# A minibinder against a GGDEF domain-containing protein

The starting design is a 66-residue minibinder that lays its third strand alongside a strand of its target, a GGDEF domain-containing protein from Pseudomonadota, and rests its helix against a target helix.

Target sequence: MTSELRQLAGTDELTGLLNRRALDELVQQRHADGGNSAVVILLDVDRFQAIHDGHGHDAGDEVLVQVAQLLQRHLRRSDSIARYGGEEFLELLADGDLAGGRRLAESLRVALQRLDIALVGGKVLRVTASFGVAEGGTDALGWRTLLRAADAAMYQAK

Starting design: MLKFKAEELQPGVILITITDDDDPDKEIRVILVYDPEEYPDSQEDQPQEKKKNILNAVIEAEEEDQ

The two are predicted to dock like this:
Amino acid sequence: MTSELRQLAGTDELTGLLNRRALDELVQQRHADGGNSAVVILLDVDRFQAIHDGHGHDAGDEVLVQVAQLLQRHLRRSDSIARYGGEEFLELLADGDLAGGRRLAESLRVALQRLDIALVGGKVLRVTASFGVAEGGTDALGWRTLLRAADAAMYQAK
Amino acid sequence: MLKFKAEELQPGVILITITDDDDPDKEIRVILVYDPEEYPDSQEDQPQEKKKNILNAVIEAEEEDQ
């Protein structure tokens, strides 16, 4: 098995970002190394089903690719980014606090609103996203609780 | 025992705090940042009660994971 194939097992094929499993492993490693807390930014693309329904599957994929590229352009130093679900992204901050995470999330929200997403055929879309900035423990229970709380809150806000 | 609270910091920004009375070092804080105009279809459900409904959803999610 080549190292390239093992890297692909930890990455999302569409976006090239980490997948959910790889990001969870990074949090586990932080805990094992003595890092007891984490700050994360969760991002969920607003009304993503409507993009699929209105512009097709390829348009949805292009939106995800463009969002991933925007997140990578805003990546700080050793932050990690994953596609954590179908339309959901998670950024693990290497060195941050809740207030700093909030400021970054607000900056990303504004940057995304201004992003023109060019589709095949010349159409241009603009999309928005909802953000959850969470701070909690890196132990298995703390991490699960943090993700569950953020997911429930973001889902209900829609 | 887990305790939950929610505070609206400004329109479209809600802070949720989860604390454990038995372990005060275990605190989870979540800040939601969303555009309140993007979801007008939900006005009937929670025009003035969105914070409360969000808090209840978080509580239910934690209680279901037993």

Binder Arg29, Ile31 and Val33 form backbone hydrogen bonds with target Glu135, Val133 and Phe131. Binder Val30, Leu32, Ile54 and Val58 cover an alanine-rich face of the target helix. Toward the edges, binder Glu62 and Asp65 pair with target Arg148, while binder Glu38 and Tyr39 meet target Asp46 and Arg47.

All structures and outcomes here are computational predictions, not measurements. Every mutation is in the binder, and each variant is built on and compared with the best design so far.

## The paired strand and the helix

Q: In the model, does leucine 32 to tryptophan tighten or loosen the complex?

A: It loosens the modelled complex greatly. Binder Leu32, on the third strand, nestles against target Ala153 and Met154. With tryptophan the binder cannot be placed reliably, which suggests too little room for the double ring.

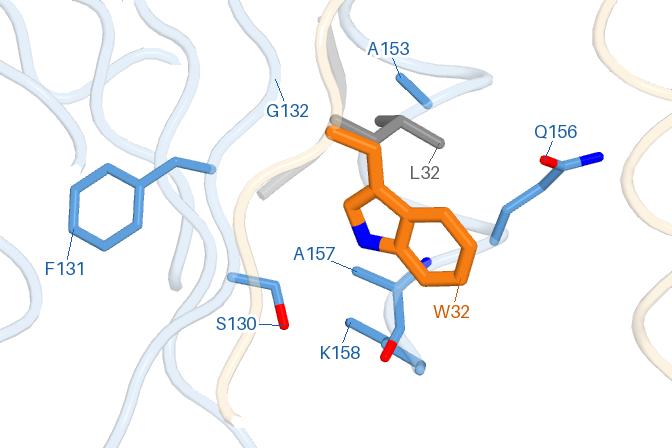
Leucine 32 to tryptophan near target Phe131, Ala153 and Ala157, with the old side chain gray, the new one orange and target residues blue. Dashes in these pictures mark polar contacts in a single prediction; the text goes by what most predictions agree on, which may be fewer bonds.

Q: Is the variant with valine 33 to isoleucine and isoleucine 54 to valine a poorer binder?

A: No, it is predicted to bind better, and both mutations carry forward. Binder Ile33 keeps the strand pairing and the contact with target Glu106, and also reaches Arg102 and Ala105. On the binder helix, the smaller Val54 touches target Ala152 and Ala153, where isoleucine touches Ala153, Gln156 and Ala157. Either adjustment in size could be responsible.

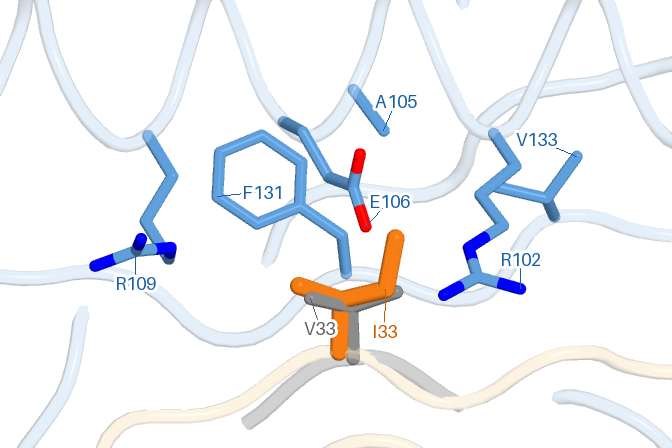
Valine 33 to isoleucine near target Arg102, Ala105 and Glu106.

Q: Where does the variant with valine 30 to tryptophan and glutamate 38 to serine stand against the best design so far?

A: Far behind in predicted binding, with no dependable placement on the target. Binder Val30 faces target Ala150, and binder Glu38 forms a salt bridge from its loop to target Arg47. Crowding, the missing charge or both may be the cause.

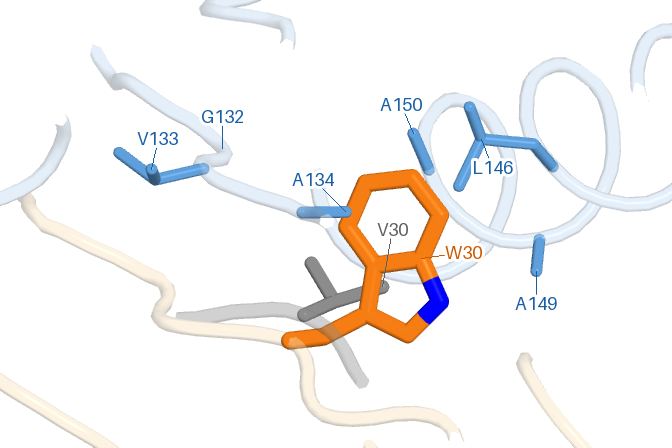
Valine 30 to tryptophan near target Leu146, Ala149 and Ala150.

Q: Does asparagine 53 to proline make this a better binder?

A: No, a worse one is predicted. Binder Asn53 hydrogen-bonds to target Gln156, whereas proline leans on Tyr155. The binder shifts and other helix contacts disappear, plausibly because proline distorts the helix.

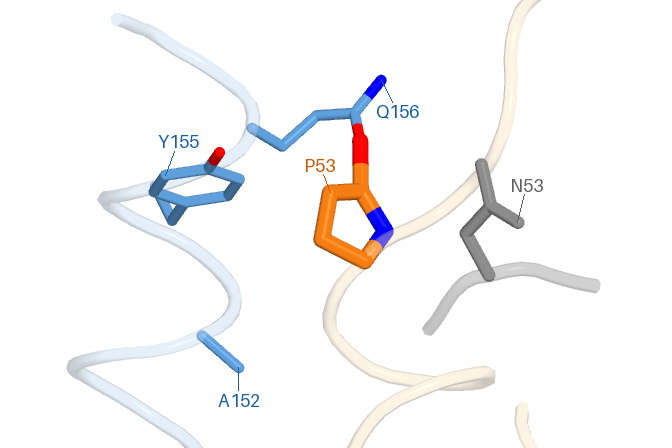
Asparagine 53 to proline near target Tyr155 and Gln156, with the old binder overlaid on the new pose.

## The binder's sheet and an adjoining loop

Q: I only have budget for variants that improve binding. Does glutamine 10 to aspartate with glutamate 27 to glutamine qualify?

A: It doesn't; predicted binding goes down. On the first strand, binder Asp10 turns a glancing contact with target Arg102 into a salt bridge. On the third, binder position 27 only grazes target Glu135 either way. These contacts don't explain the decline.

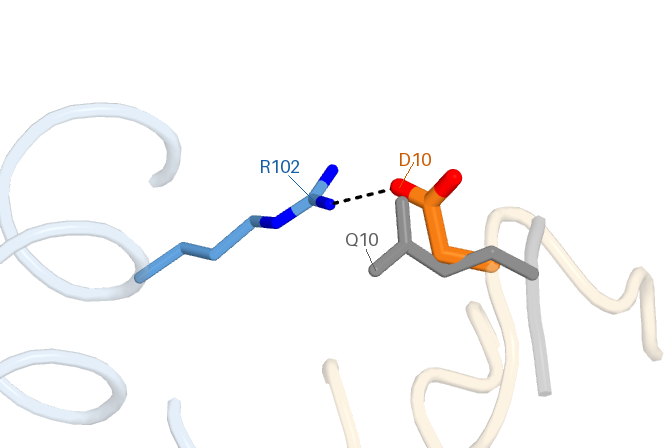
Glutamine 10 to aspartate beside target Arg102.

Q: In what direction, if any, do isoleucine 31 to valine and leucine 32 to phenylalanine move binding?

A: Sharply downward in the prediction, which finds no convincing bound arrangement. Binder Ile31 lies against target Leu98 and Arg102, while binder Leu32 points the other way, toward target Ala153 and Met154. Valine may underfill one side, or phenylalanine overfill the other.

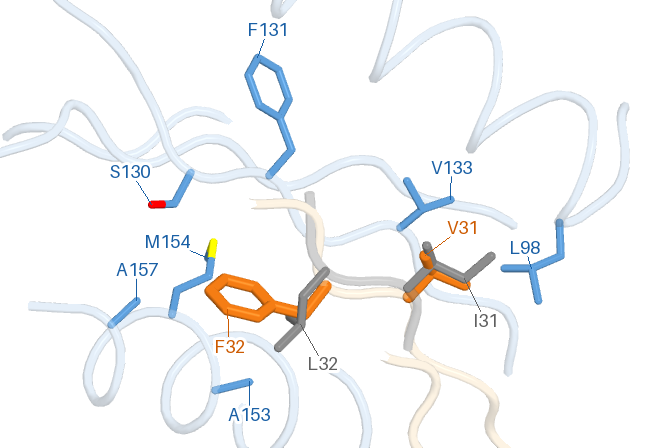
Isoleucine 31 to valine and leucine 32 to phenylalanine near target Leu98, Ala153 and Met154.

Q: Do lysine 5 to glutamate and lysine 26 to phenylalanine tighten or loosen the modelled complex?

A: They tighten it in the model, and both are kept. Neither lysine has a lasting target contact, nor does Glu5 on the binder's first strand. Binder Phe26, however, reaches from a loop onto target Thr145, and nearby binder Ile28 gains contact with target Leu146. Added nonpolar contact is a likely reason, though the charge changes may contribute.

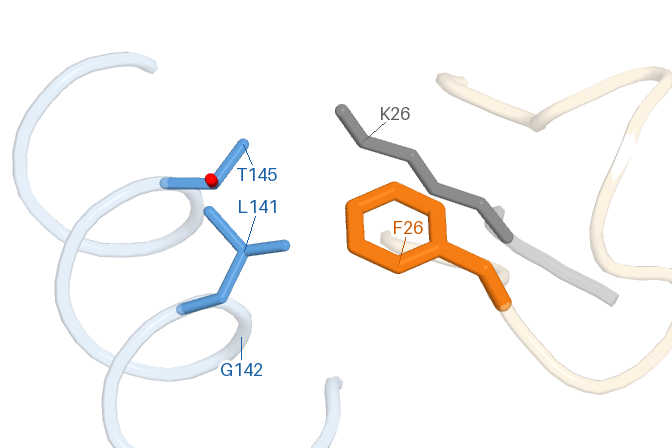
Lysine 26 to phenylalanine near target Leu141, Gly142 and Thr145.

## The ends of the helix and the paired strand

Q: Is the glutamate 62 to leucine variant a poorer binder than the best design so far?

A: No, it is predicted to be equivalent, and Glu62 stays. This binder helix position trades its salt bridge with target Arg148 for packing against Thr145, Arg148 and Ala149. The nonpolar contact seems to make up for the lost charge pair.

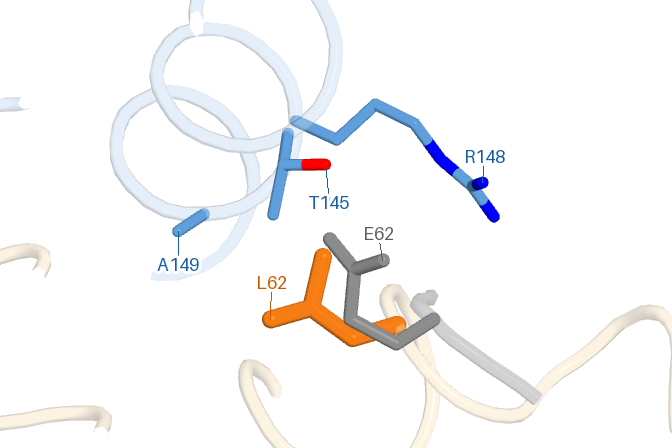
Glutamate 62 to leucine near target Thr145, Arg148 and Ala149.

Q: Where does the aspartate 65 to serine variant stand?

A: Ahead in predicted binding, so it becomes the best design so far. Near the helix end, binder Ser65 remains against target Arg148, with a hydrogen bond replacing the salt bridge. Since binder Glu62 already pairs with that arginine, a small neutral partner may suit it better than a second acid.

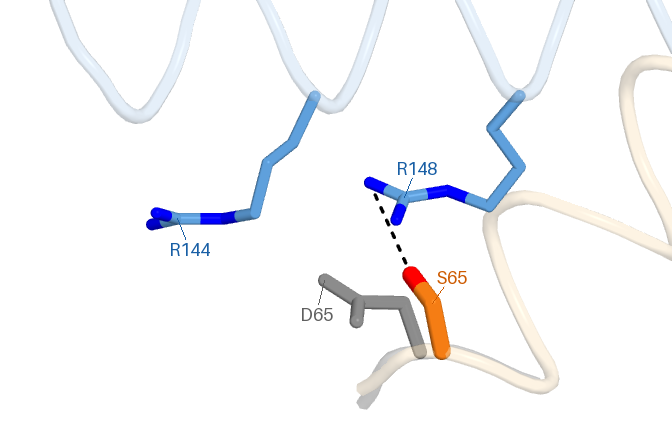
Aspartate 65 to serine near target Arg144 and Arg148.

Q: Do tyrosine 34 to phenylalanine and glutamate 62 to lysine make a better binder?

A: No, the model expects a worse one. Either ring at binder position 34, on the third strand, touches target Ala157. Binder Lys62 gives up the bridge to target Arg148 and lies against Leu141 and Thr145. Repulsion from the arginine is plausible, but the lost tyrosine hydroxyl could also matter.

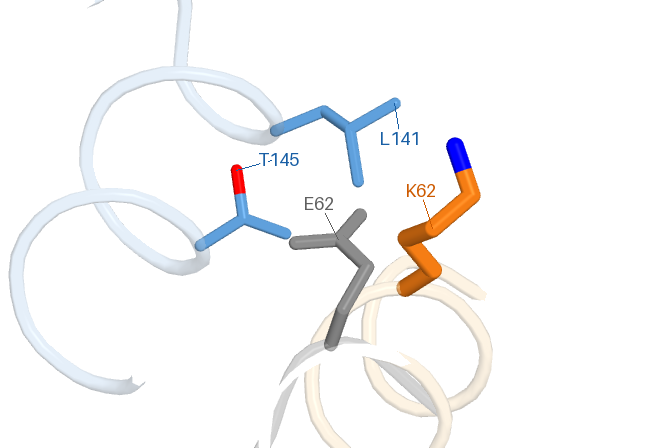
Glutamate 62 to lysine near target Leu141 and Thr145, with the old binder overlaid on the new pose.

Q: If I can only afford variants that improve binding, does tyrosine 34 to tryptophan qualify?

A: It doesn't; computed binding falls steeply. Like tyrosine, binder Trp34 touches target Ala157, but binder Phe26 leaves target Thr145 and binder Glu38 nears the like-charged target Asp46. The larger ring may disturb the fit well beyond its own position.

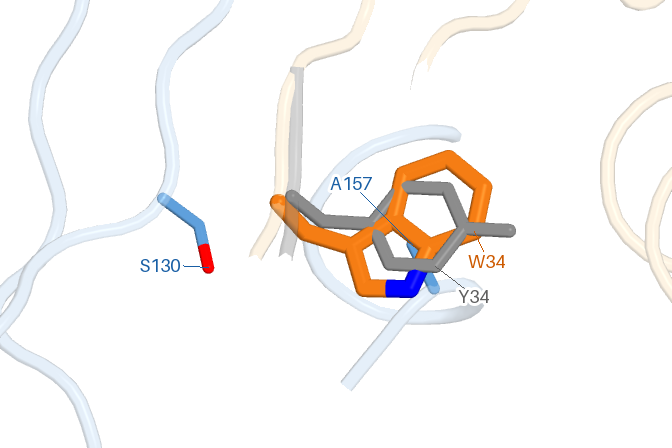
Tyrosine 34 to tryptophan near target Ser130 and Ala157.

Q: Which way, if at all, does glutamate 62 to proline move binding?

A: Far downward, by prediction. The salt bridge to target Arg148 dwindles to a faint contact, and binder Lys50 and Ala57 lose target Ala157 and Gln156, respectively. Because leucine manages without that bridge, a disrupted helix is the likelier cause.

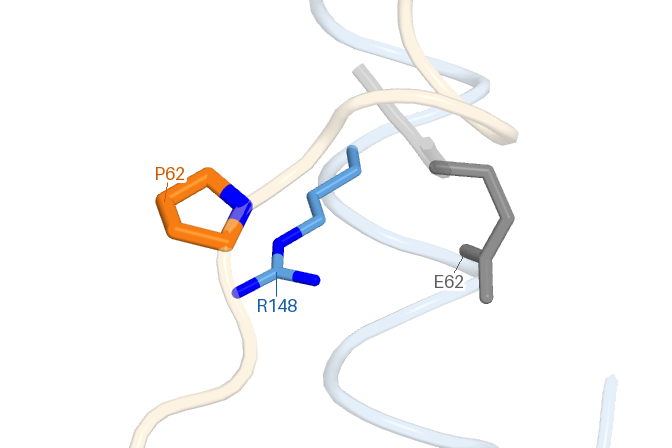
Glutamate 62 to proline beside target Arg148, with the old binder overlaid on the new pose.

## The helix face and the rim

Q: Do valine 13 to leucine and lysine 50 to leucine tighten or loosen the complex?

A: They loosen the modelled complex. On the second strand, binder Leu13 makes fuller contact with target Arg102 than valine does. On the helix, binder Leu50 meets target Ala153 and Gln156 but cannot supply lysine's hydrogen bond to the backbone of target Ala157. That loss may outweigh the added packing, although neither mutation is tested alone.

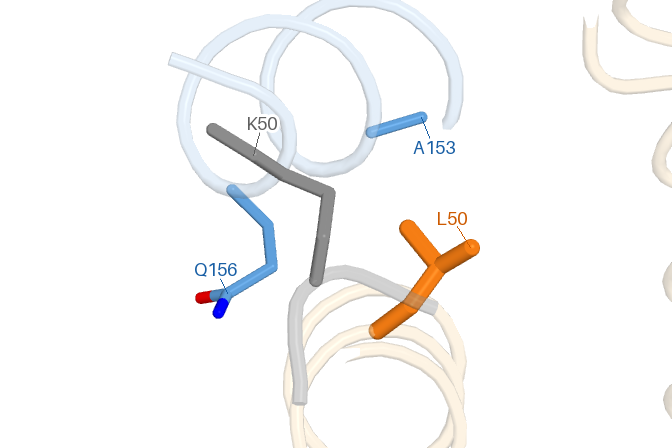
Lysine 50 to leucine near target Ala153 and Gln156, with the old binder overlaid on the new pose.

Q: Is the phenylalanine 26 to tyrosine variant a poorer binder?

A: No, its predicted binding is about the same, and the binder keeps Phe26. Tyrosine only brushes target Thr145, where phenylalanine rests against it, so close packing there may not be essential.

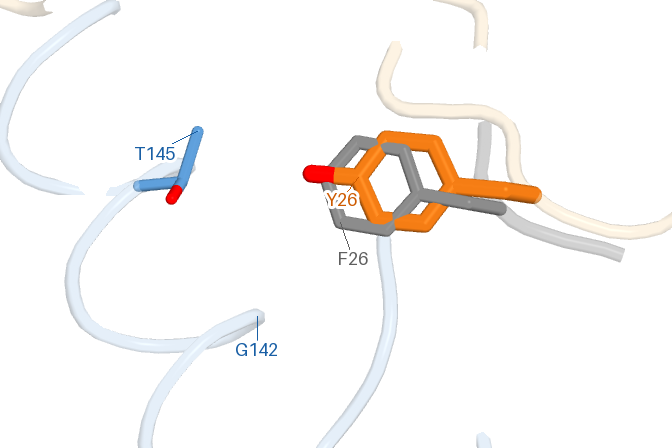
Phenylalanine 26 to tyrosine near target Gly142 and Thr145.

Q: Where does valine 58 to arginine stand relative to the best design so far?

A: Far behind in computed binding. Binder Val58 fits against target Ala149 and Ala153. Arginine instead bridges to target Asp151 and lies along Ala152 and Tyr155, while binder Arg29 loses its backbone hydrogen bond and salt bridge with target Glu135. Accommodating a long, charged side chain here appears to strain the strand pairing.

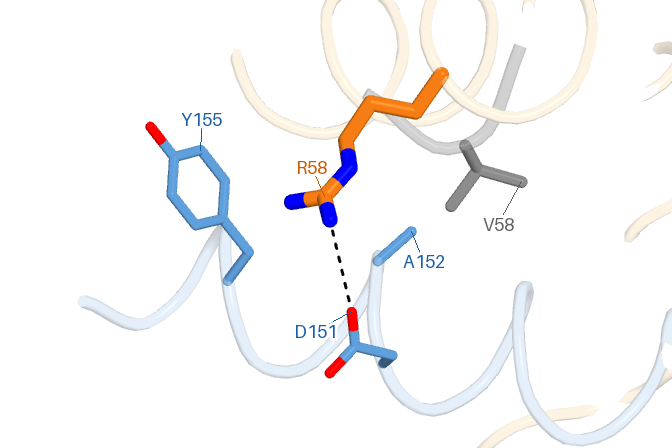
Valine 58 to arginine near target Asp151, Ala152 and Tyr155, with the old binder overlaid on the new pose.

## The paired strand and the charged edges

Q: Do isoleucine 31 to phenylalanine and leucine 32 to isoleucine make a better binder?

A: No, a much worse one is predicted. Both positions keep their target partners, although binder Gln10 loses a hydrogen bond to target Arg102 and binder Tyr39 loses touch with target Ala157. The contacts hardly explain so large a drop; side-chain shape may matter here.

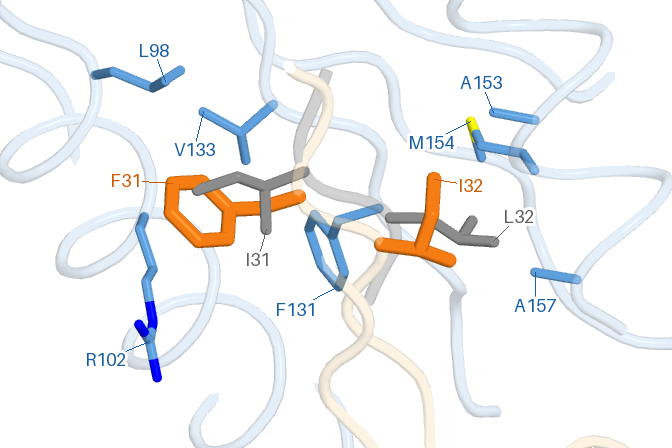
Isoleucine 31 to phenylalanine and leucine 32 to isoleucine near target Leu98, Arg102, Ala153 and Met154.

Q: My budget covers only gains in binding. Does arginine 29 to glutamate qualify?

A: It doesn't; predicted binding is flat. Binder Glu29 keeps the contact with target Leu98 and the backbone bond to Glu135, but like charges replace the salt bridge. Backbone pairing seems to matter more here than charge.

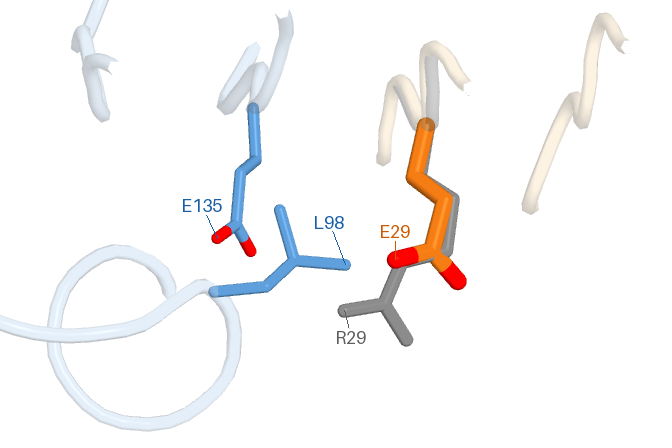
Arginine 29 to glutamate near target Leu98 and Glu135.

Q: In what direction, if any, does glutamate 62 to histidine move binding?

A: Steeply downward in the model. Binder His62 touches target Leu141 instead of bridging to Arg148, and binder Lys50 loses its hold on target Ala157. The lysine and proline variants also lose that Lys50 hydrogen bond while the leucine variant does not, suggesting that the seating of the helix is what counts.

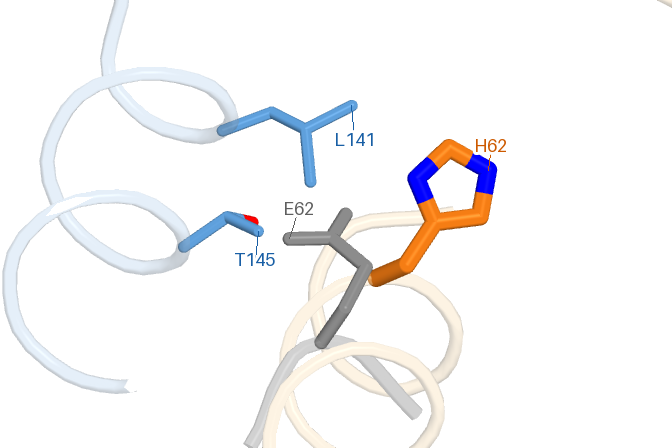
Glutamate 62 to histidine near target Leu141 and Thr145, with the old binder overlaid on the new pose.

Q: Does aspartate 35 to glutamate tighten or loosen the complex?

A: Neither; modelled binding is about the same, and Asp35 stays. In this binder loop, aspartate scarcely reaches target Arg109, whereas the longer glutamate forms a salt bridge with it and a hydrogen bond with target Gln113. Binder Glu38 and Tyr39 lose bonds to target Arg47 and Asp46, so the gains and losses may cancel.

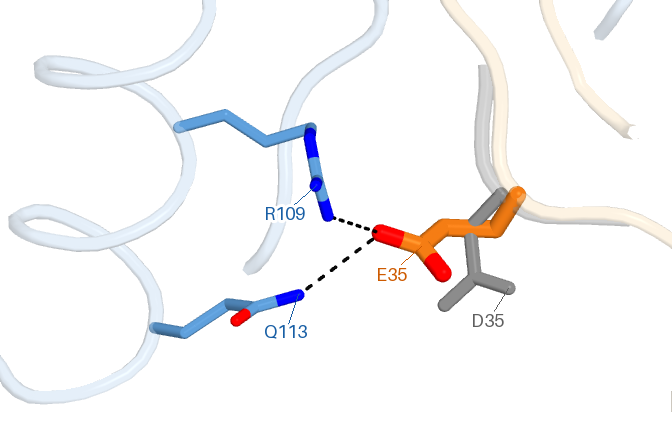
Aspartate 35 to glutamate near target Arg109 and Gln113.

## The whole interface

The best design overall combines lysine 5 to glutamate, lysine 26 to phenylalanine, valine 33 to isoleucine, isoleucine 54 to valine and aspartate 65 to serine. It is predicted to bind far better than the start, with a confidently modelled interface.

Final design: MLKFEAEELQPGVILITITDDDDPDFEIRVILIYDPEEYPDSQEDQPQEKKKNVLNAVIEAEEESQ

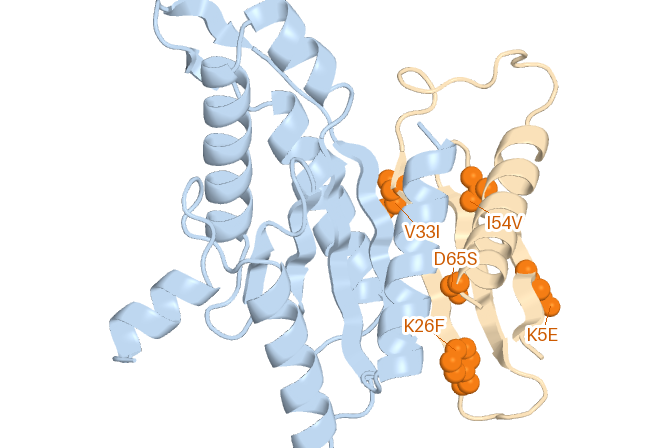
The final complex, with the target pale blue, the binder pale orange and side chains that differ from the start as orange spheres.

The predictions favor a binder strand that pairs with target Phe131, Val133 and Glu135 and carries aliphatic side chains: Val30, Ile31, Leu32 and Ile33. On the binder helix, they favor compact Val54 and Val58 against the target's alanines, Lys50 bonded to the backbone of target Ala157, and serine at 65 with glutamate or leucine at 62 beside target Arg148. Phenylalanine or tyrosine suits binder position 26.

They disfavor tryptophan at binder positions 32 and 34, arginine at 58, histidine at 62 and proline in the helix. Aromatic rings at 30 or 31 and lysine at 62 are also suspect, though tested only alongside other mutations. New salt bridges bring no predicted gain in these variants, so the models favor preserving the strand pairing and the close fit of the helix over adding charge pairs.